Tuning an antibody against a Dinghuibacter Sigma-70-like protein

The antibody Fv studied here covers a mostly helical surface of a Sigma-70-like protein from Dinghuibacter, along with part of its N-terminal segment. This surface mixes aromatic and aliphatic side chains with basic and acidic ones. All structures and binding effects below are computed rather than measured, so they may be mistaken.

Target sequence: MKERNTHLLDVADVPEDTLISLMKAGETKAYRYFFWEYADYVNTLAHSLLSNPEDAQVVMQQIMRDVWTKRKTSWLKAPLKPFLYREVYRQCQPFLEGKRRASLLGRLFRP

Starting antibody: VH: QVQLLESGGKLVKPGGSLRLSCAASGFTFSDSQMIWIRQAPGKGLEWISYIYDDGDIAIYADSLMGRFTISRDNAKNSLYLQMNSLRTEDTAVYYCARGEILYVSLFFPDIAFDHWGQGTLVTVSS VL: DIVMTQSPLSLPVTPGEPASISCRSSQSRPPGFGLPDVEWYLQKPGQSPQLLIYLVSNRYSGVPDRFSGSGSGTDFTLKISRVEAEDAGVYYCMQDLLLLITFGGGTKVEIK

Computed backbone of the complex, before any changes:
Amino acid sequence: MKERNTHLLDVADVPEDTLISLMKAGETKAYRYFFWEYADYVNTLAHSLLSNPEDAQVVMQQIMRDVWTKRKTSWLKAPLKPFLYREVYRQCQPFLEGKRRASLLGRLFRP
Amino acid sequence: QVQLLESGGKLVKPGGSLRLSCAASGFTFSDSQMIWIRQAPGKGLEWISYIYDDGDIAIYADSLMGRFTISRDNAKNSLYLQMNSLRTEDTAVYYCARGEILYVSLFFPDIAFDHWGQGTLVTVSS
Amino acid sequence: DIVMTQSPLSLPVTPGEPASISCRSSQSRPPGFGLPDVEWYLQKPGQSPQLLIYLVSNRYSGVPDRFSGSGSGTDFTLKISRVEAEDAGVYYCMQDLLLLITFGGGTKVEIK
């Protein structure tokens, strides 16, 4: 008997490679599932590095936008959590460098 | 300027086969998901099949029981429906439609079927 | 399988009066998908279907603002604030789930 999975994705175990392939093919529901599943993970990681909720949300939003806009490239790779961890670290660097530079300038121009 | 034109509908006998075509113009066909829908005379709309933009992934309504195959040729801007083991209940107007990605927000894309062809009539009768 | 049930099946309307069409899904979407993917289409006599509303409540380009969509969970509604003669036809709701697309049975709007 051939059965389609009639339960929706949050009860279905979608393999990560399948999720990536569906997003690559333009399936918007796969991207919305990805966002729902991973946005909080990405935001939490960025917040742990930056200690500023607004900056963490900027990094999270940029990564989630990149997932969709770069979906047809080889940039997004399984396993997803390690990939996203590396991307959070990389995209947080400009904020950390700006904070370090501002701190240096603060020492030069303030008591 | 988006145009979709179905062709190939004709009278066929039960058990026969038929291939429908949908010629697309006025948009980047290879970026669009495509769908076949049919409408039996005096009846409502029934989804048949859906194919993603590169043609590697396709899904089908259970009611077709593996008798229909969707395919696309992006170089020819064409969508196809191969119909086998035809039955009288397959008599319908067959429409192709384009899936367009519409954004509610930057993080909330949706696919909507914003352009439909005029349909091609398939009649299955002895 | 998921069934989309429309009501009423037939809706005679006096021009200028409001109309309301219901669509009910036999199952709700899970929380992981965000907003439900419910669309509304109009098929005027002798024509192909045309998109009115996508993602529950968003009007497609060129659709008059007298059309509005709403709903959540399993219950969705299309409203026409003041029906005009060109609004006659059959209205279909559609749910676009991953791996499954389902149309409602249709609601025929007739101008009286």

The prefixes H: and L: mark the antibody's heavy and light chains, and unprefixed residues belong to the target. Numbering is sequential along each chain. Each mutant is built on, and compared with, the working design, meaning the best so far.

1. The first mutant has proline in place of H:Gln33, histidine in place of H:Tyr50 and leucine in place of L:Ser28. Predicted binding is about the same. A hydrogen bond from H:Gln33 to the Ala25 backbone disappears, and none of the new residues holds a lasting contact. That bond may be dispensable, or offset by new packing from L:Leu99. The starting antibody remains the working design.

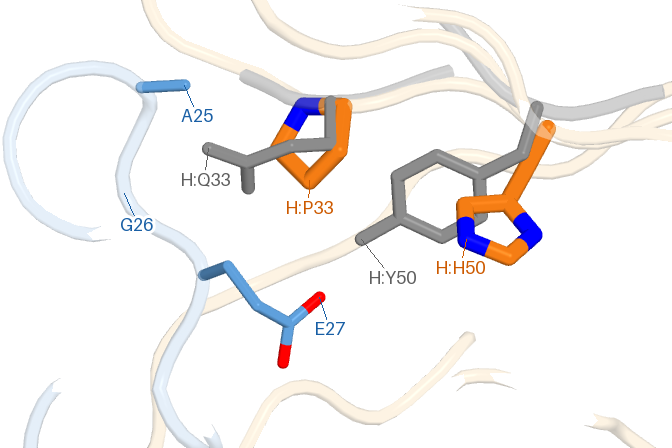
Proline replaces H:Gln33 and histidine replaces H:Tyr50 near Ala25 and Glu27, with old side chains gray, new ones orange and target residues blue. Throughout, dashed lines are the polar contacts of just the one model drawn; the text counts only contacts that most of the models share.

2. With tyrosine in place of H:Ile57 and aspartate in place of H:Phe107, predicted binding is weaker. The tyrosine adds contacts around Ser21. The aspartate forms a salt bridge with Arg65 but gives up the phenylalanine's packing against Phe35, Gln61, Met64 and Arg65. A small charged group is probably a poor substitute for a ring on this partly hydrophobic patch. Neither swap is kept.

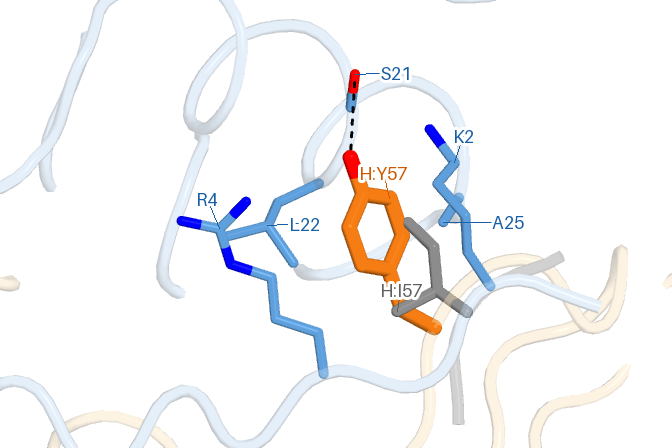
Tyrosine replaces H:Ile57 near Arg4, Ser21 and Leu22.

3. Valine in place of H:Ile57 and glutamate in place of H:Tyr103 give weaker predicted binding. The shorter valine no longer reaches Ser21, and glutamate only grazes Trp68, which the tyrosine held through packing and a hydrogen bond. Either loss could be responsible, and the mutant is set aside.

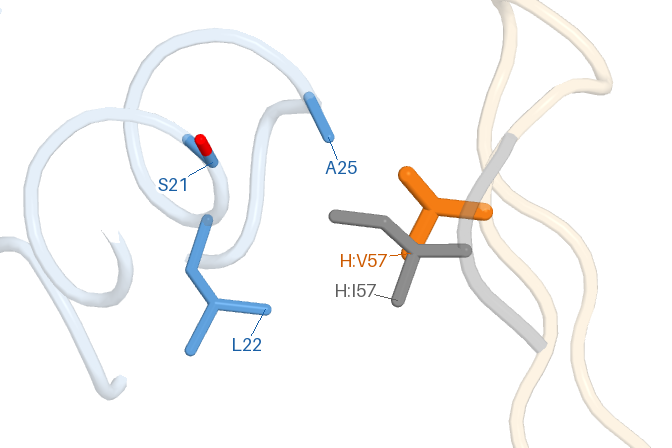
Valine replaces H:Ile57 near Ser21, Leu22 and Ala25.

4. With leucine in place of H:Phe108 and threonine in place of H:Asp110, predicted binding is stronger. Leucine lies against the target's Arg32 as phenylalanine did, while threonine surrenders the aspartate's salt bridge to that arginine. The contacts offer no clear explanation, though burying a charge carries a desolvation cost that a salt bridge does not always repay. Both swaps enter the working design.

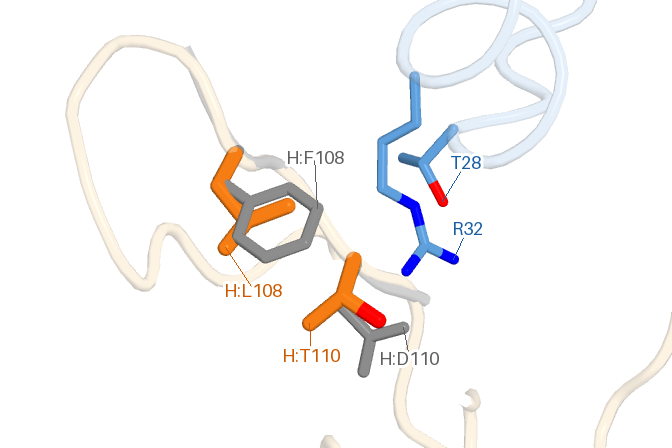
Leucine replaces H:Phe108 and threonine replaces H:Asp110 beside the target's Thr28 and Arg32.

5. Arginine in place of L:Gly32 and tyrosine in place of L:Leu97 make predicted binding stronger. Where glycine only skimmed the target, the long arginine hydrogen-bonds to the backbone of Val11 and Ala12 and rests against Ala12 and Trp36. The tyrosine merely brushes Asp10. Arginine looks the likelier contributor, but the swaps arrive together and the antibody shifts on the target, so credit is uncertain. Both are carried forward.

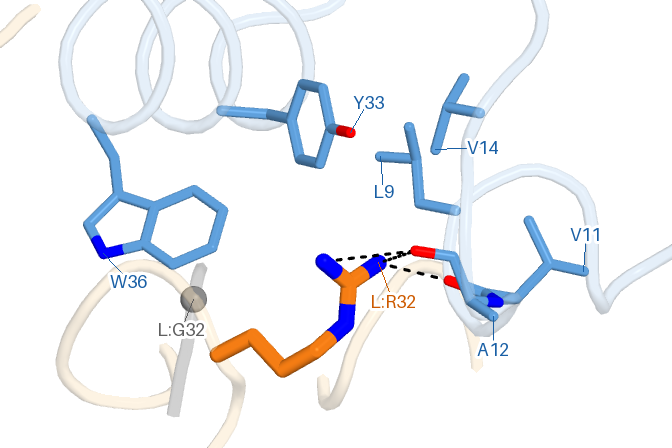
Arginine replaces L:Gly32 near Val11, Ala12, Tyr33 and Trp36.

6. This mutant puts threonine in place of H:Tyr52, lysine in place of L:Arg32 and valine in place of L:Tyr97, and its predicted binding is weaker. Threonine keeps contact with Ala25 but loses Leu22 and Glu27, including a hydrogen bond to the latter. Lysine leans on Tyr33 without the arginine's hydrogen bonds, and valine meets Leu9. The antibody also moves, which further blurs the cause. The working design stands.

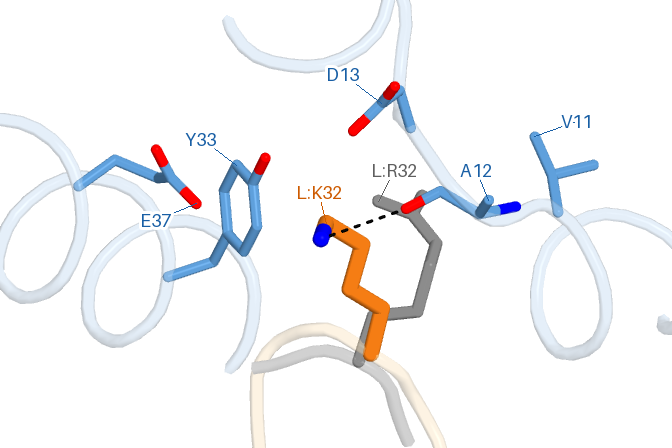
Lysine replaces L:Arg32 near Val11, Ala12 and Tyr33, with the old antibody overlaid on the new pose.

7. Phenylalanine in place of H:Ala58 and lysine in place of L:Arg29 leave predicted binding essentially unchanged. The new ring reaches Lys2, while the lysine lacks the arginine's salt bridge to Asp10. Gain and loss may cancel, or both may matter little. Neither swap is adopted.

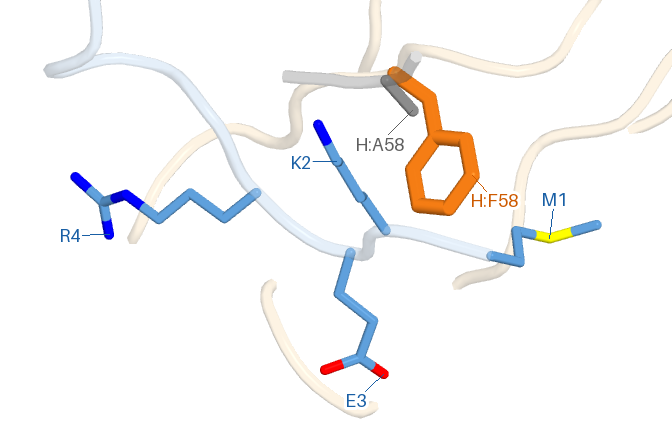
Phenylalanine replaces H:Ala58 beside Lys2, Glu3 and Arg4.

8. Next come threonine in place of H:Ile111 and arginine in place of both L:Leu98 and L:Leu100. Predicted binding is stronger. Threonine turns simple packing against Thr28 into hydrogen bonds. L:Arg98 stays against Leu9 and adds a salt bridge to Asp10, and L:Arg100 hydrogen-bonds to the backbone of Thr6, where leucine only packed. Each swap gives a polar target group a polar partner, which plausibly explains the joint gain. All three join the working design.

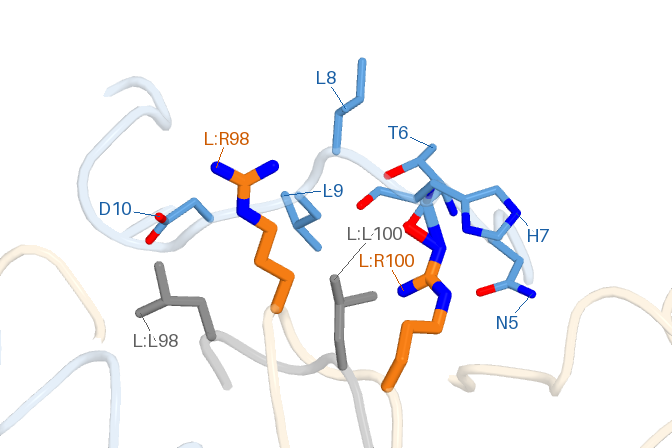
Arginines replace L:Leu98 and L:Leu100 along the target stretch from Asn5 to Asp10.

9. With lysine in place of H:Ile59, alanine in place of H:Ile101 and glutamine in place of H:Leu108, predicted binding is far weaker. Alanine is too short to reproduce the packing against Thr28 and Trp68, glutamine hardly reaches the target's Arg32, and lysine finds no stable partner. The antibody settles into a different pose, suggesting that the lost hydrophobic side chains together help to seat it. The mutant is discarded.

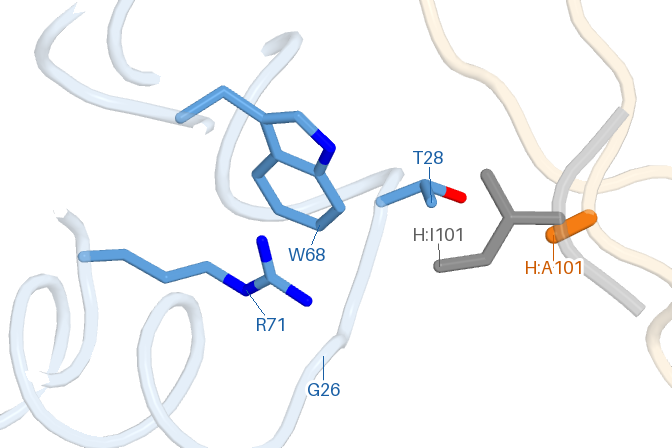
Alanine replaces H:Ile101 near Thr28, Trp68 and Arg71.

10. Methionine in place of H:Tyr103, leucine in place of L:Phe33 and asparagine in place of L:Arg100 yield weaker predicted binding. Methionine lets go of Trp68. Leucine meets only Leu9, whereas the phenylalanine spanned the target's Val11, Ala12, Arg32, Tyr33 and Trp36. Asparagine touches Thr6 without the hydrogen bond. Losing the aromatic rings is a plausible cause, though neither is tested alone, and no swap is retained.

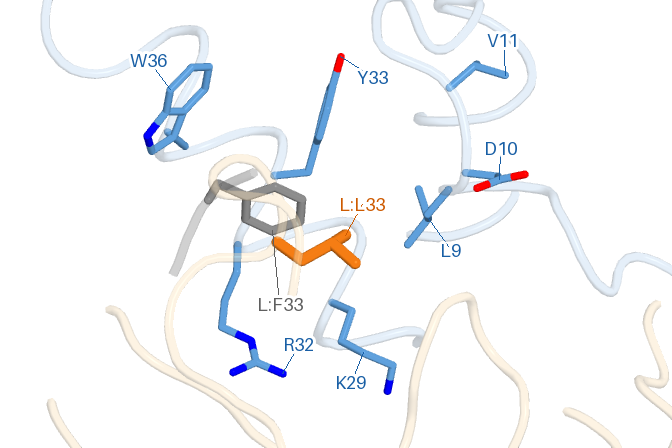
Leucine replaces L:Phe33 near the target's Leu9, Val11, Tyr33 and Trp36.

11. When asparagine stands in place of both H:Gln33 and L:Pro31, predicted binding is weaker. Neither old residue has a lasting contact and the new ones add almost nothing, so direct contacts do not explain this. Nearby L:Phe33 does lose its packing against the target's Arg32 and Trp36, hinting that the rigid proline helps to shape this loop. The working design is unchanged.

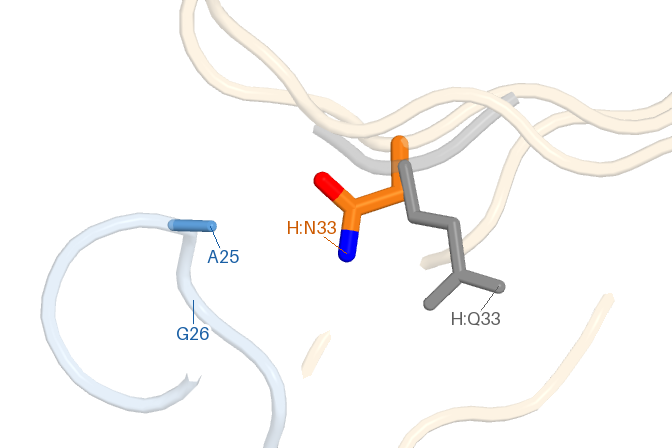
Asparagine replaces H:Gln33 beside Ala25 and Gly26.

12. This mutant carries phenylalanine in place of H:Tyr50, valine in place of H:Thr110 and alanine in place of L:Leu55. Predicted binding holds roughly level. All three old residues make only glancing contacts, and valine skims the target's Thr28 and Arg32 just as the similarly shaped threonine does. The threonine hydroxyl therefore seems unimportant. These swaps are left behind.

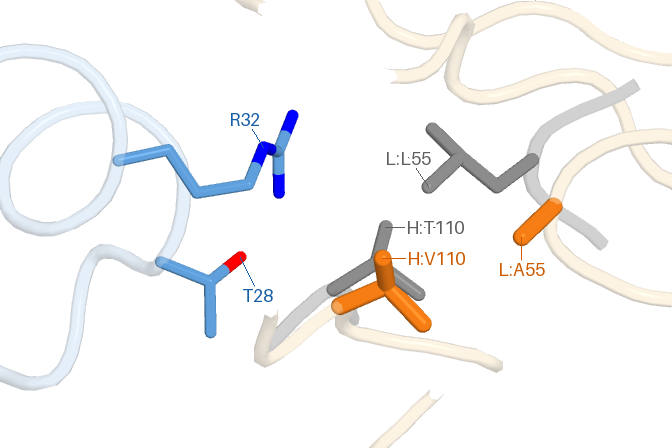
Valine replaces H:Thr110 and alanine replaces L:Leu55 near the target's Thr28 and Arg32.

13. Tyrosine in place of L:Phe33 and serine in place of L:Arg100 make little difference to predicted binding. The ring changes partners, lying against Asp10, Val11 and Lys29 and hydrogen-bonding to Asp10, while serine loses Thr6. Either ring apparently serves here, and the bond to Thr6 may be minor or compensated. The working design stays as it is.

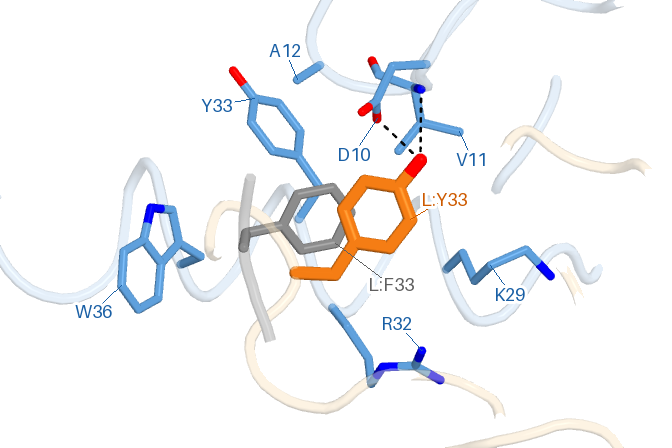
Tyrosine replaces L:Phe33 near Asp10, Val11, Lys29 and Trp36.

14. With histidine in place of H:Pro109 and isoleucine in place of L:Arg98, predicted binding is weaker. Histidine retains Thr28 and Tyr31 and reaches Trp68, but the backbone hydrogen bond to the target's Arg32 is gone. Isoleucine touches Leu9 and Asp10 yet cannot form a salt bridge. The added packing seemingly fails to repay these polar losses, and both swaps are dropped.

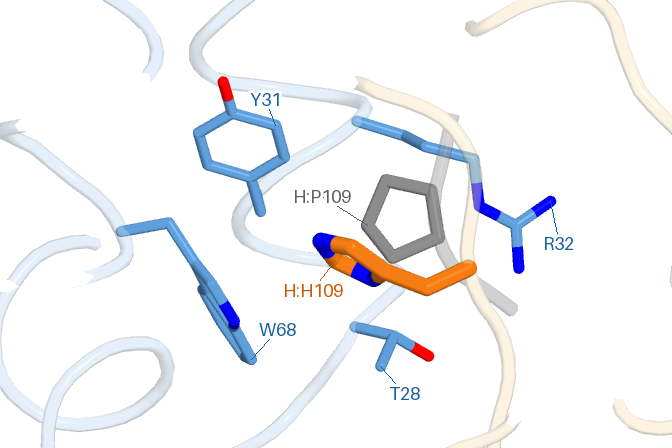
Histidine replaces H:Pro109 among the target's Thr28, Tyr31, Arg32 and Trp68.

The best design overall is mutant 8, whose predicted binding is far stronger than the starting antibody's. It combines H:Leu108, H:Thr110, H:Thr111, L:Arg32, L:Tyr97, L:Arg98 and L:Arg100.

Final antibody: VH: QVQLLESGGKLVKPGGSLRLSCAASGFTFSDSQMIWIRQAPGKGLEWISYIYDDGDIAIYADSLMGRFTISRDNAKNSLYLQMNSLRTEDTAVYYCARGEILYVSLFLPTTAFDHWGQGTLVTVSS VL: DIVMTQSPLSLPVTPGEPASISCRSSQSRPPRFGLPDVEWYLQKPGQSPQLLIYLVSNRYSGVPDRFSGSGSGTDFTLKISRVEAEDAGVYYCMQDYRLRITFGGGTKVEIK

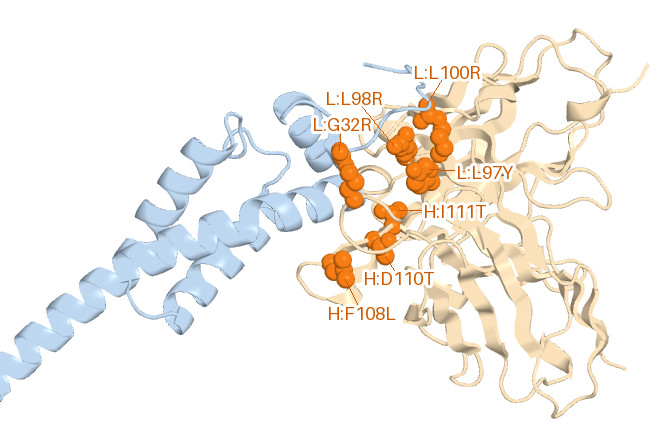
The final complex shows the target in pale blue, the antibody in pale orange and side chains changed from the start as orange spheres.

Because the swaps come in groups, preferences at single positions are inferences. For this target, the predictions favor a largely hydrophobic third heavy-chain loop: H:Phe107 against Phe35 and Met64, H:Ile101 and H:Tyr103 against Trp68, H:Leu108 along the target's Arg32, and H:Pro109 against Thr28 and Tyr31. Beside these, they favor a small neutral residue such as H:Thr110, and hydrogen-bonding partners for Thr28 (H:Thr111) and Glu27 (H:Tyr52).

On the light chain, they favor an aromatic ring like that of L:Phe33, with L:Pro31 and L:Arg32 alongside. In the final model, L:Arg32 pairs with Asp13 and L:Arg98 with Asp10, so positive charge appears to suit this acidic stretch. H:Tyr50, L:Leu55 and L:Arg100 look more tolerant of change.

The predictions argue against shrinking the heavy loop's hydrophobic contacts out of reach or making them polar, replacing the rings of H:Tyr52, H:Tyr103, H:Phe107 or L:Phe33 with nonaromatic side chains, and removing H:Pro109 or L:Pro31.